# A nanobody against ribosomal protein bL17

The starting design is a nanobody that sits against the strands and neighbouring loops of bL17, a protein of the bacterial large ribosomal subunit.

Target sequence: MRHRVKMRKLKRPTPHRLALLRQLACDLILSGKIETTTAKAKELRRFVEKLITKAKEFDPNNTKSPQSINSARYIFSFLQNKKAVKKLLEEITPKFKDRPGGYIRIIKLYQRAGDSAQKSIITFVN

Starting nanobody: QVQLVESGGGVVQTGDSLMLSCTVSGHIPYIDLDGWFRQTPRKQREFVAAILASNGSTIYGNSVKGRFTVSRDNAKNMVYLRMNSLKPEDTAVYFCAVIARLSDDPTSDDPKTYWGQGTQVTVSS

In silico complex, binder last:
């Protein structure tokens, strides 16, 4: 039997949760890895993989095309951080041009003492 | 068959430095990270440091950040932990670990952890 709280969270993030995901996504993009709870890492993976899929529509050799403009606008609307958008479009996404999906790896670490929250490292697939 | 063998543990004084080594032998497919964990008798195992296979970057636990350095020698298949400014709180059994996945699917959630037998580090006051 499903827990009622999990069903609510699976539908749409609240404004506070969206702000958390935005900060984590920017941190991941700018540093290449972060440590967080496994639950947050799984949620973050879904959002960042969507951003990478959209970023593939950006053509760095034709940045003024409608596709490139639309891609960059979409990604900025989520990240709201110009440095993170630039890194995603120019450094991270080109590595995945021939990959249809699965851009994010989550590595489960040891569970913290005394609070059962499992920690993971989230990073990009190489 | 996989073996992880730690060395370099011992008894040192507060403020000293120590370097741990881990020799990794055998075949481990699909490695995610190489790293170090530690355990005291009455606490659960604590993450210390790791090197990501994906990009070679390093990650440190909060209690050791700025004092410890993890590194790897790929030619010798060895992982190192350089521990500076040691404190009595760093006293623990230190374990080398390799975290890997069981398949070539990089999105798999099916991990396997290989552990060494551990080496004791004791920091006196």
């Amino acid at each position: 039997m499903r827990h009622r709280v999990k069903m609510r969270k699976l539908k749409r993030p609240t404004p506070h949760r969206l702000a958390l995901l935005r900060q984590l996504a920017c941190d991941l993009i700018l540093s290449g890895k972060i440590e967080t709870t496994t639950a947050k890492a799984k949620e973050l993976r879904r959002f960042v993989e969507k951003l990478i899929t959209k970023a593939k529509e950006f053509d760095p050799n034709n940045t003024k095309s409608p596709q490139s403009i639309n891609s960059a606008r979409y990604i900025f609307s989520f990240l709201q951080n110009k440095k993170a958008v630039k890194k995603l479009l120019e450094e991270i996404t080109p590595k995945f041009k021939d990959r249809p999906g699965g851009y994010i790896r989550i590595i489960k670490l040891y569970q913290r003492a005394g609070d059962s929250a499992q920690k993971s490292i989230i990073t990009f697939v190489n | 068959q996989v073996q992880l063998v730690e060395s370099g543990g011992g008894v040192v004084q507060t403020g000293d430095s120590l370097m741990l080594s881990c020799t990794v032998s055998g075949h481990i497919p699909y490695i995610d990270l190489d790293g170090w964990f530690r355990q005291t008798p009455r606490k659960q195992r604590e993450f210390v440091a790791a090197i990501l296979a994906s990009n070679g970057s390093t990650i440190y636990g909060n209690s050791v950040k700025g004092r410890f350095t993890v590194s790897r020698d790929n030619a010798k298949n060895m992982v190192y932990l350089r521990m500076n400014s040691l404190k009595p709180e760093d006293t623990a059994v230190y374990f080398c670990a390799v975290i890997a996945r069981l398949s070539d699917d990089p999105t798999s959630d099916d991990p396997k952890t290989y552990w060494g037998q551990g080496t004791q580090v004791t920091v006196s006051s």

Numbering runs sequentially along each chain and follows no antibody scheme. The binder's CDR2 lies against target K33, I121, T123 and N126. CDR1 and CDR3 meet over target R105 and I107, with a salt bridge and backbone hydrogen bonds to R105. All structures and outcomes here are computed predictions about the interface, not measurements.

Below, edited residues always belong to the binder, and the residues they touch belong to the target.

## CDR2 and the surface around target K33

The first mutant pairs S57->D with I59->M. Both original residues rest against target K33, and I59 also meets I121. The mutant ranks better and becomes the best design so far. D57 forms a salt bridge with K33, while the longer, flexible M59 adds contacts with I34 and E35. Either edit could explain the gain.

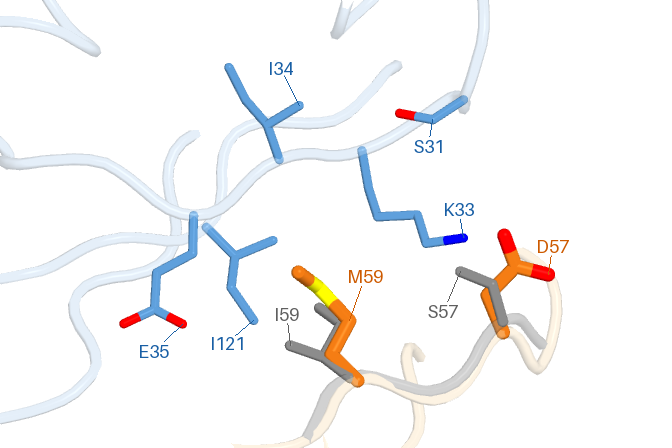
I59->M and S57->D beside target K33, I34, E35 and I121, with old side chains gray, new ones orange and target residues blue. Each close-up shows one of several predicted models, with close polar atoms joined by dashes; the discussion ignores those that don't recur across predictions.

The next combines N55->D and P106->D with the reversions D57->S and M59->I. N55 only grazes target N126, while P106 touches V125 and makes a backbone hydrogen bond to R105. Predicted binding is much weaker. D55 has no lasting partner, D106 keeps the backbone bond but leaves V125, and the K33 salt bridge and wider methionine packing disappear. These losses probably add up.

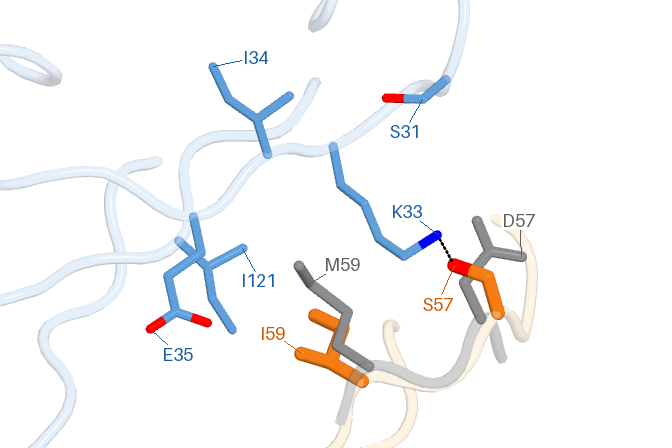
M59->I and D57->S beside target K33, I34, E35 and I121.

## Around target R105 and I107

P106->G removes the CDR3 proline ring that lies against target V125. This mutant ranks worse. G106 makes no stable contact, and binder S108 also loses its backbone bond to R105, suggesting that glycine leaves the loop too flexible.

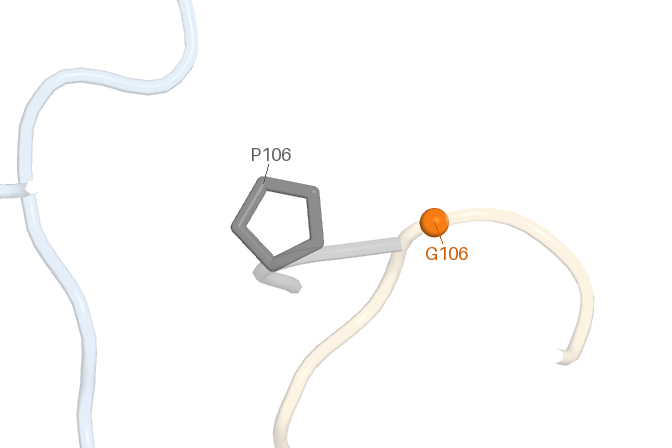
P106->G, with the old binder laid onto the new pose and no target residue near enough to draw.

D32->S and I99->P change the salt-bridge partner of target R105 and an isoleucine that covers I107 and L109. The pair ranks far worse, and the binder cannot be placed reliably. Lost charge pairing or a proline-distorted CDR3 could be responsible.

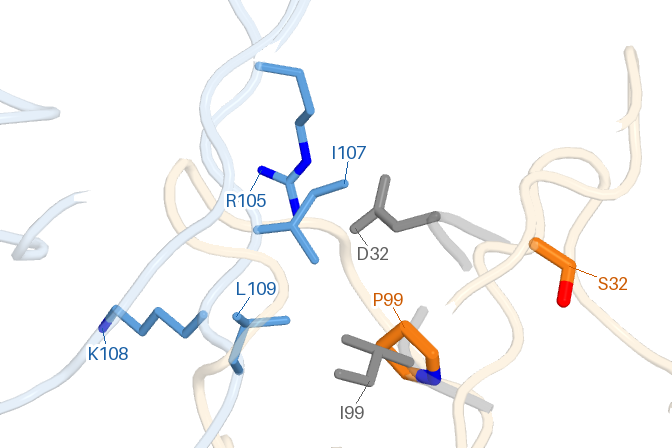
I99->P and D32->S, laid onto the earlier design's pose, near target R105, I107 and L109.

## The CDR loops along the target's strands

M59->Y puts an aromatic ring where methionine spans target K33, I34, E35 and I121. Predicted binding weakens sharply, with no convincing arrangement of the complex. The rigid ring may not fit where a flexible chain does.

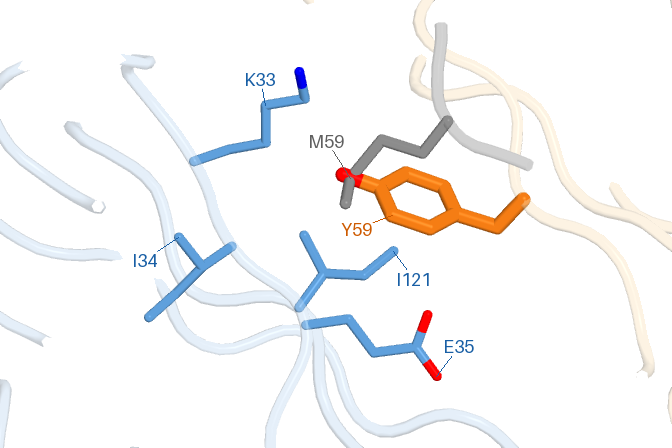
M59->Y beside target K33, I34, E35 and I121.

D57->N neutralizes the partner of target K33, and S108->R alters a residue with a backbone bond to R105. Together they rank far worse. N57 still touches K33 without the salt bridge, R108 finds no steady partner, and binder P106 lets go of R105 and V125. Repulsion between the new arginine and target R105 may contribute.

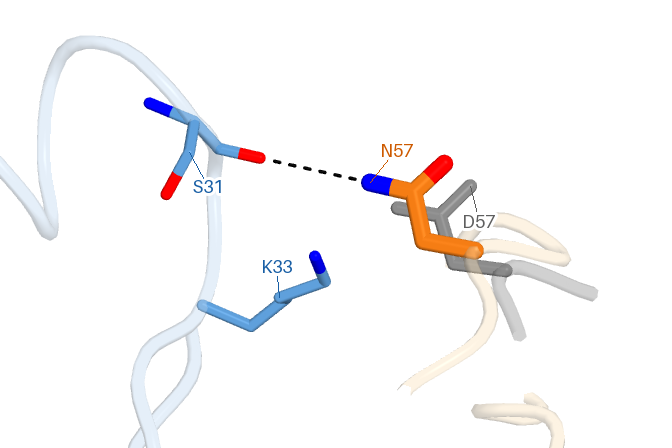
D57->N beside target S31 and K33.

One mutant edits CDR3 with I99->L, P106->V, T107->S and D109->E. I99 covers target I107 and L109, P106 holds R105 and V125, and T107 lightly brushes the surface. D109 has a salt bridge to R45 and a backbone bond to K108. The result ranks far worse and has no dependable pose. Even mostly conservative edits may together disturb a loop's shape.

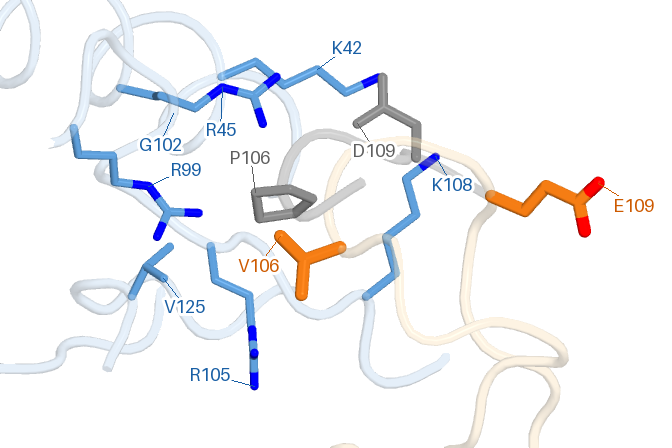
P106->V and D109->E among target R45, R105, K108 and V125.

Y30->N, D32->L, S54->I and M59->I come together next. Y30 has no regular partner, D32 pairs with target R105, S54 has a backbone bond to N126, and M59 covers the K33 patch. Predicted binding is weaker. L32, I54 and I59 all pack against the target, but the R105 salt bridge goes. Binder I99 also leaves I107, and P106 leaves R105 and V125, so part of the cost may be a shifted CDR3.

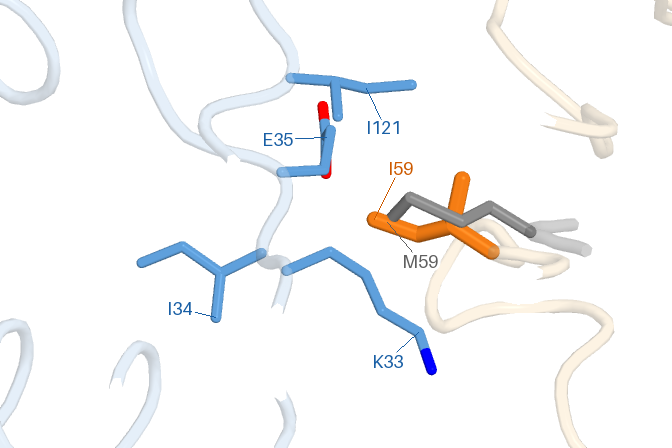
M59->I beside target K33, I34, E35 and I121.

M59->F offers the patch around target K33 and I121 a ring without a hydroxyl. It ranks far worse, and no trustworthy pose emerges. Since tyrosine behaves alike, ring bulk or rigidity is a likelier problem than the hydroxyl.

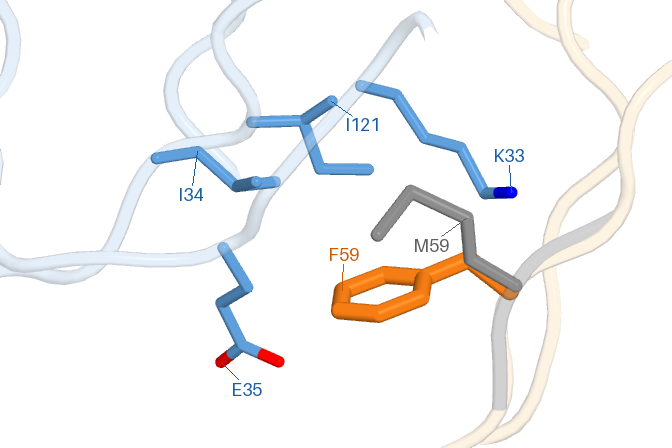
M59->F beside target K33, I34, E35 and I121.

T107->P changes a residue that only skims target R45, G102 and R105. Predicted binding is far weaker. P107 makes no lasting contact, binder P106 loses V125, and binder Q44 loses R112. Threonine's own contacts seem too slight to explain this, so proline probably reshapes the backbone.

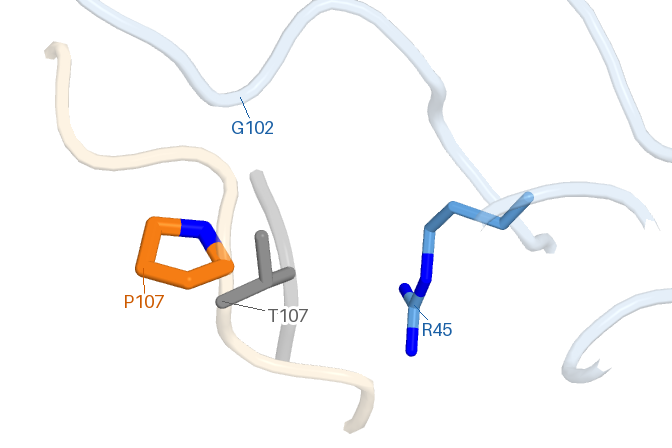
T107->P near target R45 and G102.

## The target's C-terminal strand and tail

L52->V shortens a side chain lying against target K33 and I121. The mutant ranks far worse, and its placement is uncertain. Valine is also hydrophobic, so leucine's reach and shape appear to matter.

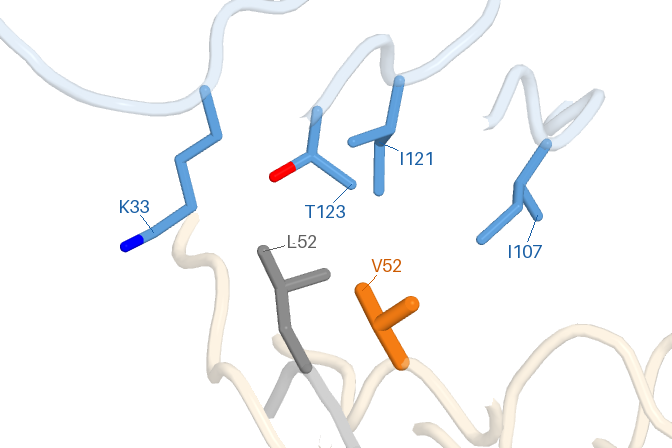
L52->V among target K33, I107, I121 and T123.

S54->N replaces a serine whose link to the target is a backbone hydrogen bond to N126. Predicted binding is stronger, and N54 joins D57 and M59 in the best design so far. It keeps that bond, packs against N126, and adds hydrogen bonds to T123 and the backbone of F124. The longer amide likely reaches polar groups that serine cannot.

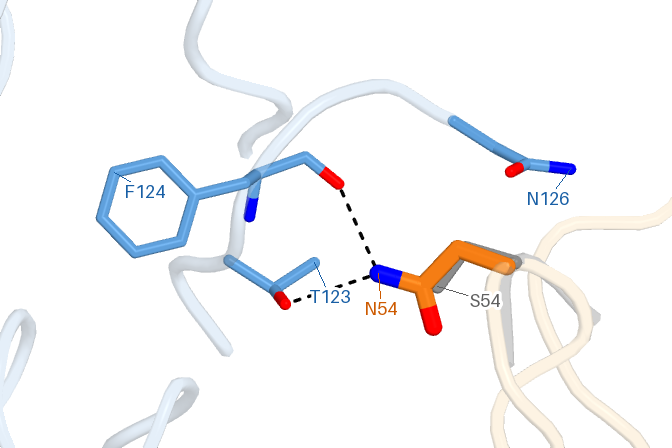
S54->N beside target T123, F124 and N126.

P106->D now appears alone, replacing the proline that contacts target R105 and V125. It ranks worse. D106 hardly reaches R105, and binder S108 loses its backbone bond there. In this setting, aspartate seems to gain nothing that offsets the proline's lost contacts.

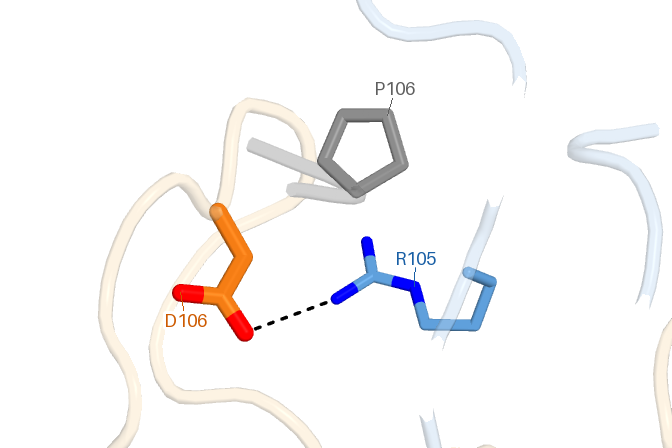
P106->D near target R105, with the old binder laid onto the new pose.

## The hydrophobic face at target I107 and I121

L52->F, M59->L, I99->R and R101->K alter two loops at once. L52 and M59 share target K33 and I121, I99 covers I107 and L109, and R101 lies against the like-charged R105. The mutant ranks far worse, without a reliable pose. A charge on the hydrophobic face and crowding at position 52 are plausible causes, though neither is isolated.

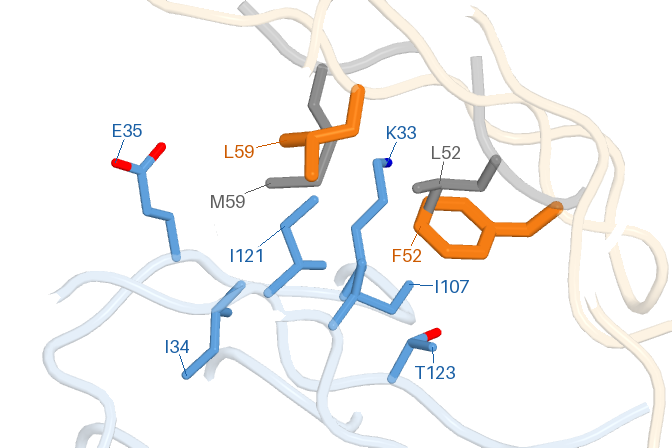
M59->L and L52->F among target K33, E35, I107, I121 and T123.

L52->Y and N54->Y replace the leucine on target K33 and I121 and the asparagine bonded to T123, F124 and N126. Predicted binding is much weaker, and the complex is poorly defined. The two rings may be too large for this closely fitted stretch of CDR2.

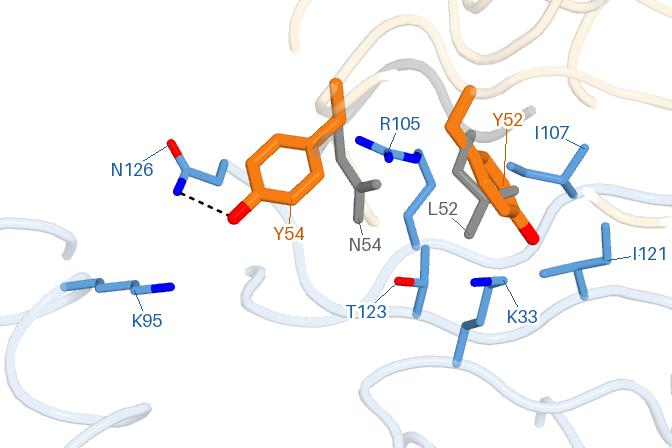
N54->Y and L52->Y among target K33, I121, T123 and N126.

L52->P, M59->R, I99->E and R101->Q revisit the residues covering target K33, I121, I107, L109 and R105. This combination ranks far worse and yields no credible placement. Removing three hydrophobic side chains in favor of a proline and two charges probably dismantles the central packing.

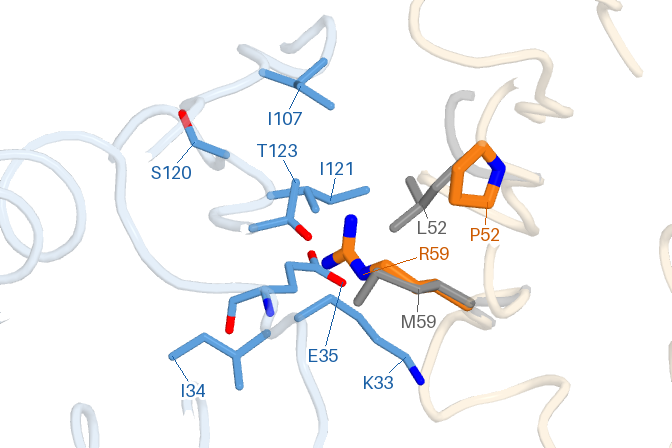
M59->R and L52->P, laid onto the earlier design's pose, near target K33, E35, I121 and T123.

## The polar edges of the interface

Another mutant carries I31->P, N54->S, D57->S and T107->N. I31 has no consistent contact, N54 bonds to the target's C-terminal residues, D57 pairs with K33, and T107 grazes G102 and R105. It ranks far worse. S54 retains only the N126 backbone bond, and S57 touches K33 without a salt bridge. P31 and N107 add little, so the lost polar contacts likely go uncompensated.

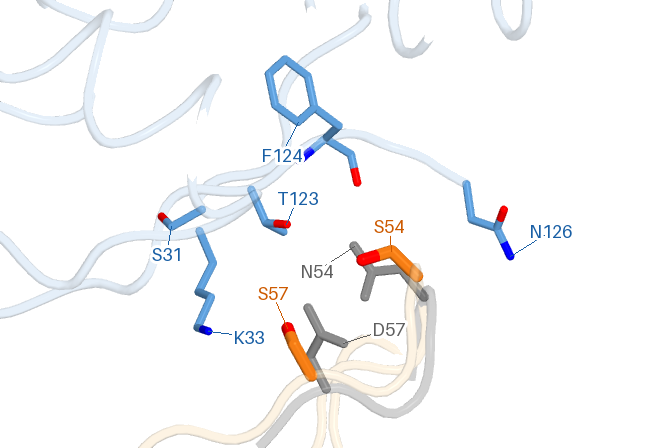
N54->S and D57->S beside target K33, T123, F124 and N126.

D32->L, D57->S, P106->D and P111->Q span all three loops. D32 and D57 form salt bridges with target R105 and K33 respectively, P106 contacts R105 and V125, and P111 has no stable partner. Predicted binding is stronger, and all four edits are kept. L32 packs against R105 and I107, while S57 only brushes K33. D106 keeps the backbone bond to R105 and forms a salt bridge with target R99. Q111 packs against K108 and hydrogen-bonds to its backbone, and binder D109 regains a salt bridge with R45.

The added CDR3 contacts plausibly outweigh the two surrendered salt bridges, but no single edit can take the credit. P106->D ranks worse alone, so its effect appears to depend on the accompanying edits.

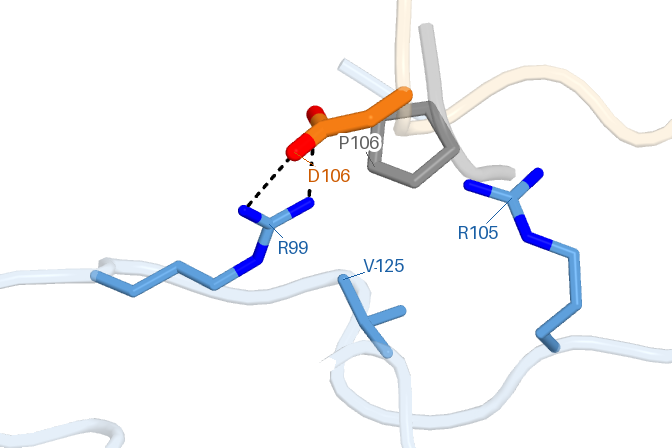
P106->D among target R99, R105 and V125.

## The whole interface

This design is the best overall. It ranks far better than the start and has a confidently predicted interface. It carries D32->L, S54->N, I59->M, P106->D and P111->Q, with position 57 back at serine.

Final nanobody: QVQLVESGGGVVQTGDSLMLSCTVSGHIPYILLDGWFRQTPRKQREFVAAILANNGSTMYGNSVKGRFTVSRDNAKNMVYLRMNSLKPEDTAVYFCAVIARLSDDDTSDDQKTYWGQGTQVTVSS

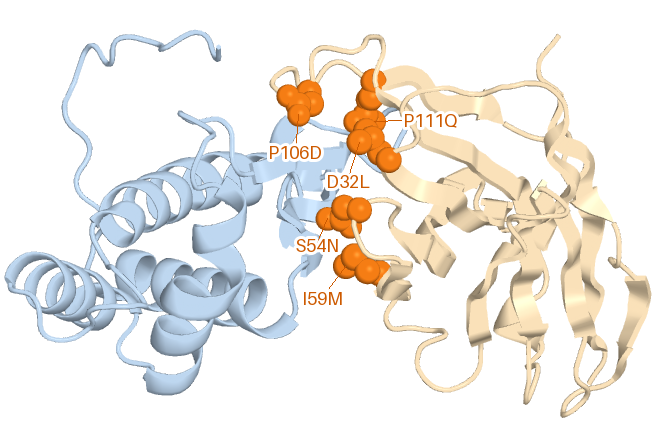
The final complex, with the target pale blue, the binder pale orange and side chains that differ from the start as orange spheres.

The predictions favor a closely fitted hydrophobic centre. Binder L52 and the flexible M59 cover target K33 and I121, binder L32, L33 and I99 cover target I107, and framework F37 and F47 lie against target L109 and Y110.

Around that centre, they favor polar groups with specific partners. An amide at binder position 54 reaches target T123 and F124, and positions 106 and 108 hold backbone bonds to target R105. In the final combination, acidic binder residues at 106 and 109 pair with target R99 and R45, and glutamine at 111 meets target K108. The salt bridges from binder positions 32 and 57 are dispensable in that setting.

The predictions disfavor aromatic rings at binder position 59, shortening L52 to valine, glycine at 106 and proline at 107. Rings at 52, charge or proline at 99, and arginine at 108 also look unfavorable, although that evidence comes only from combined edits.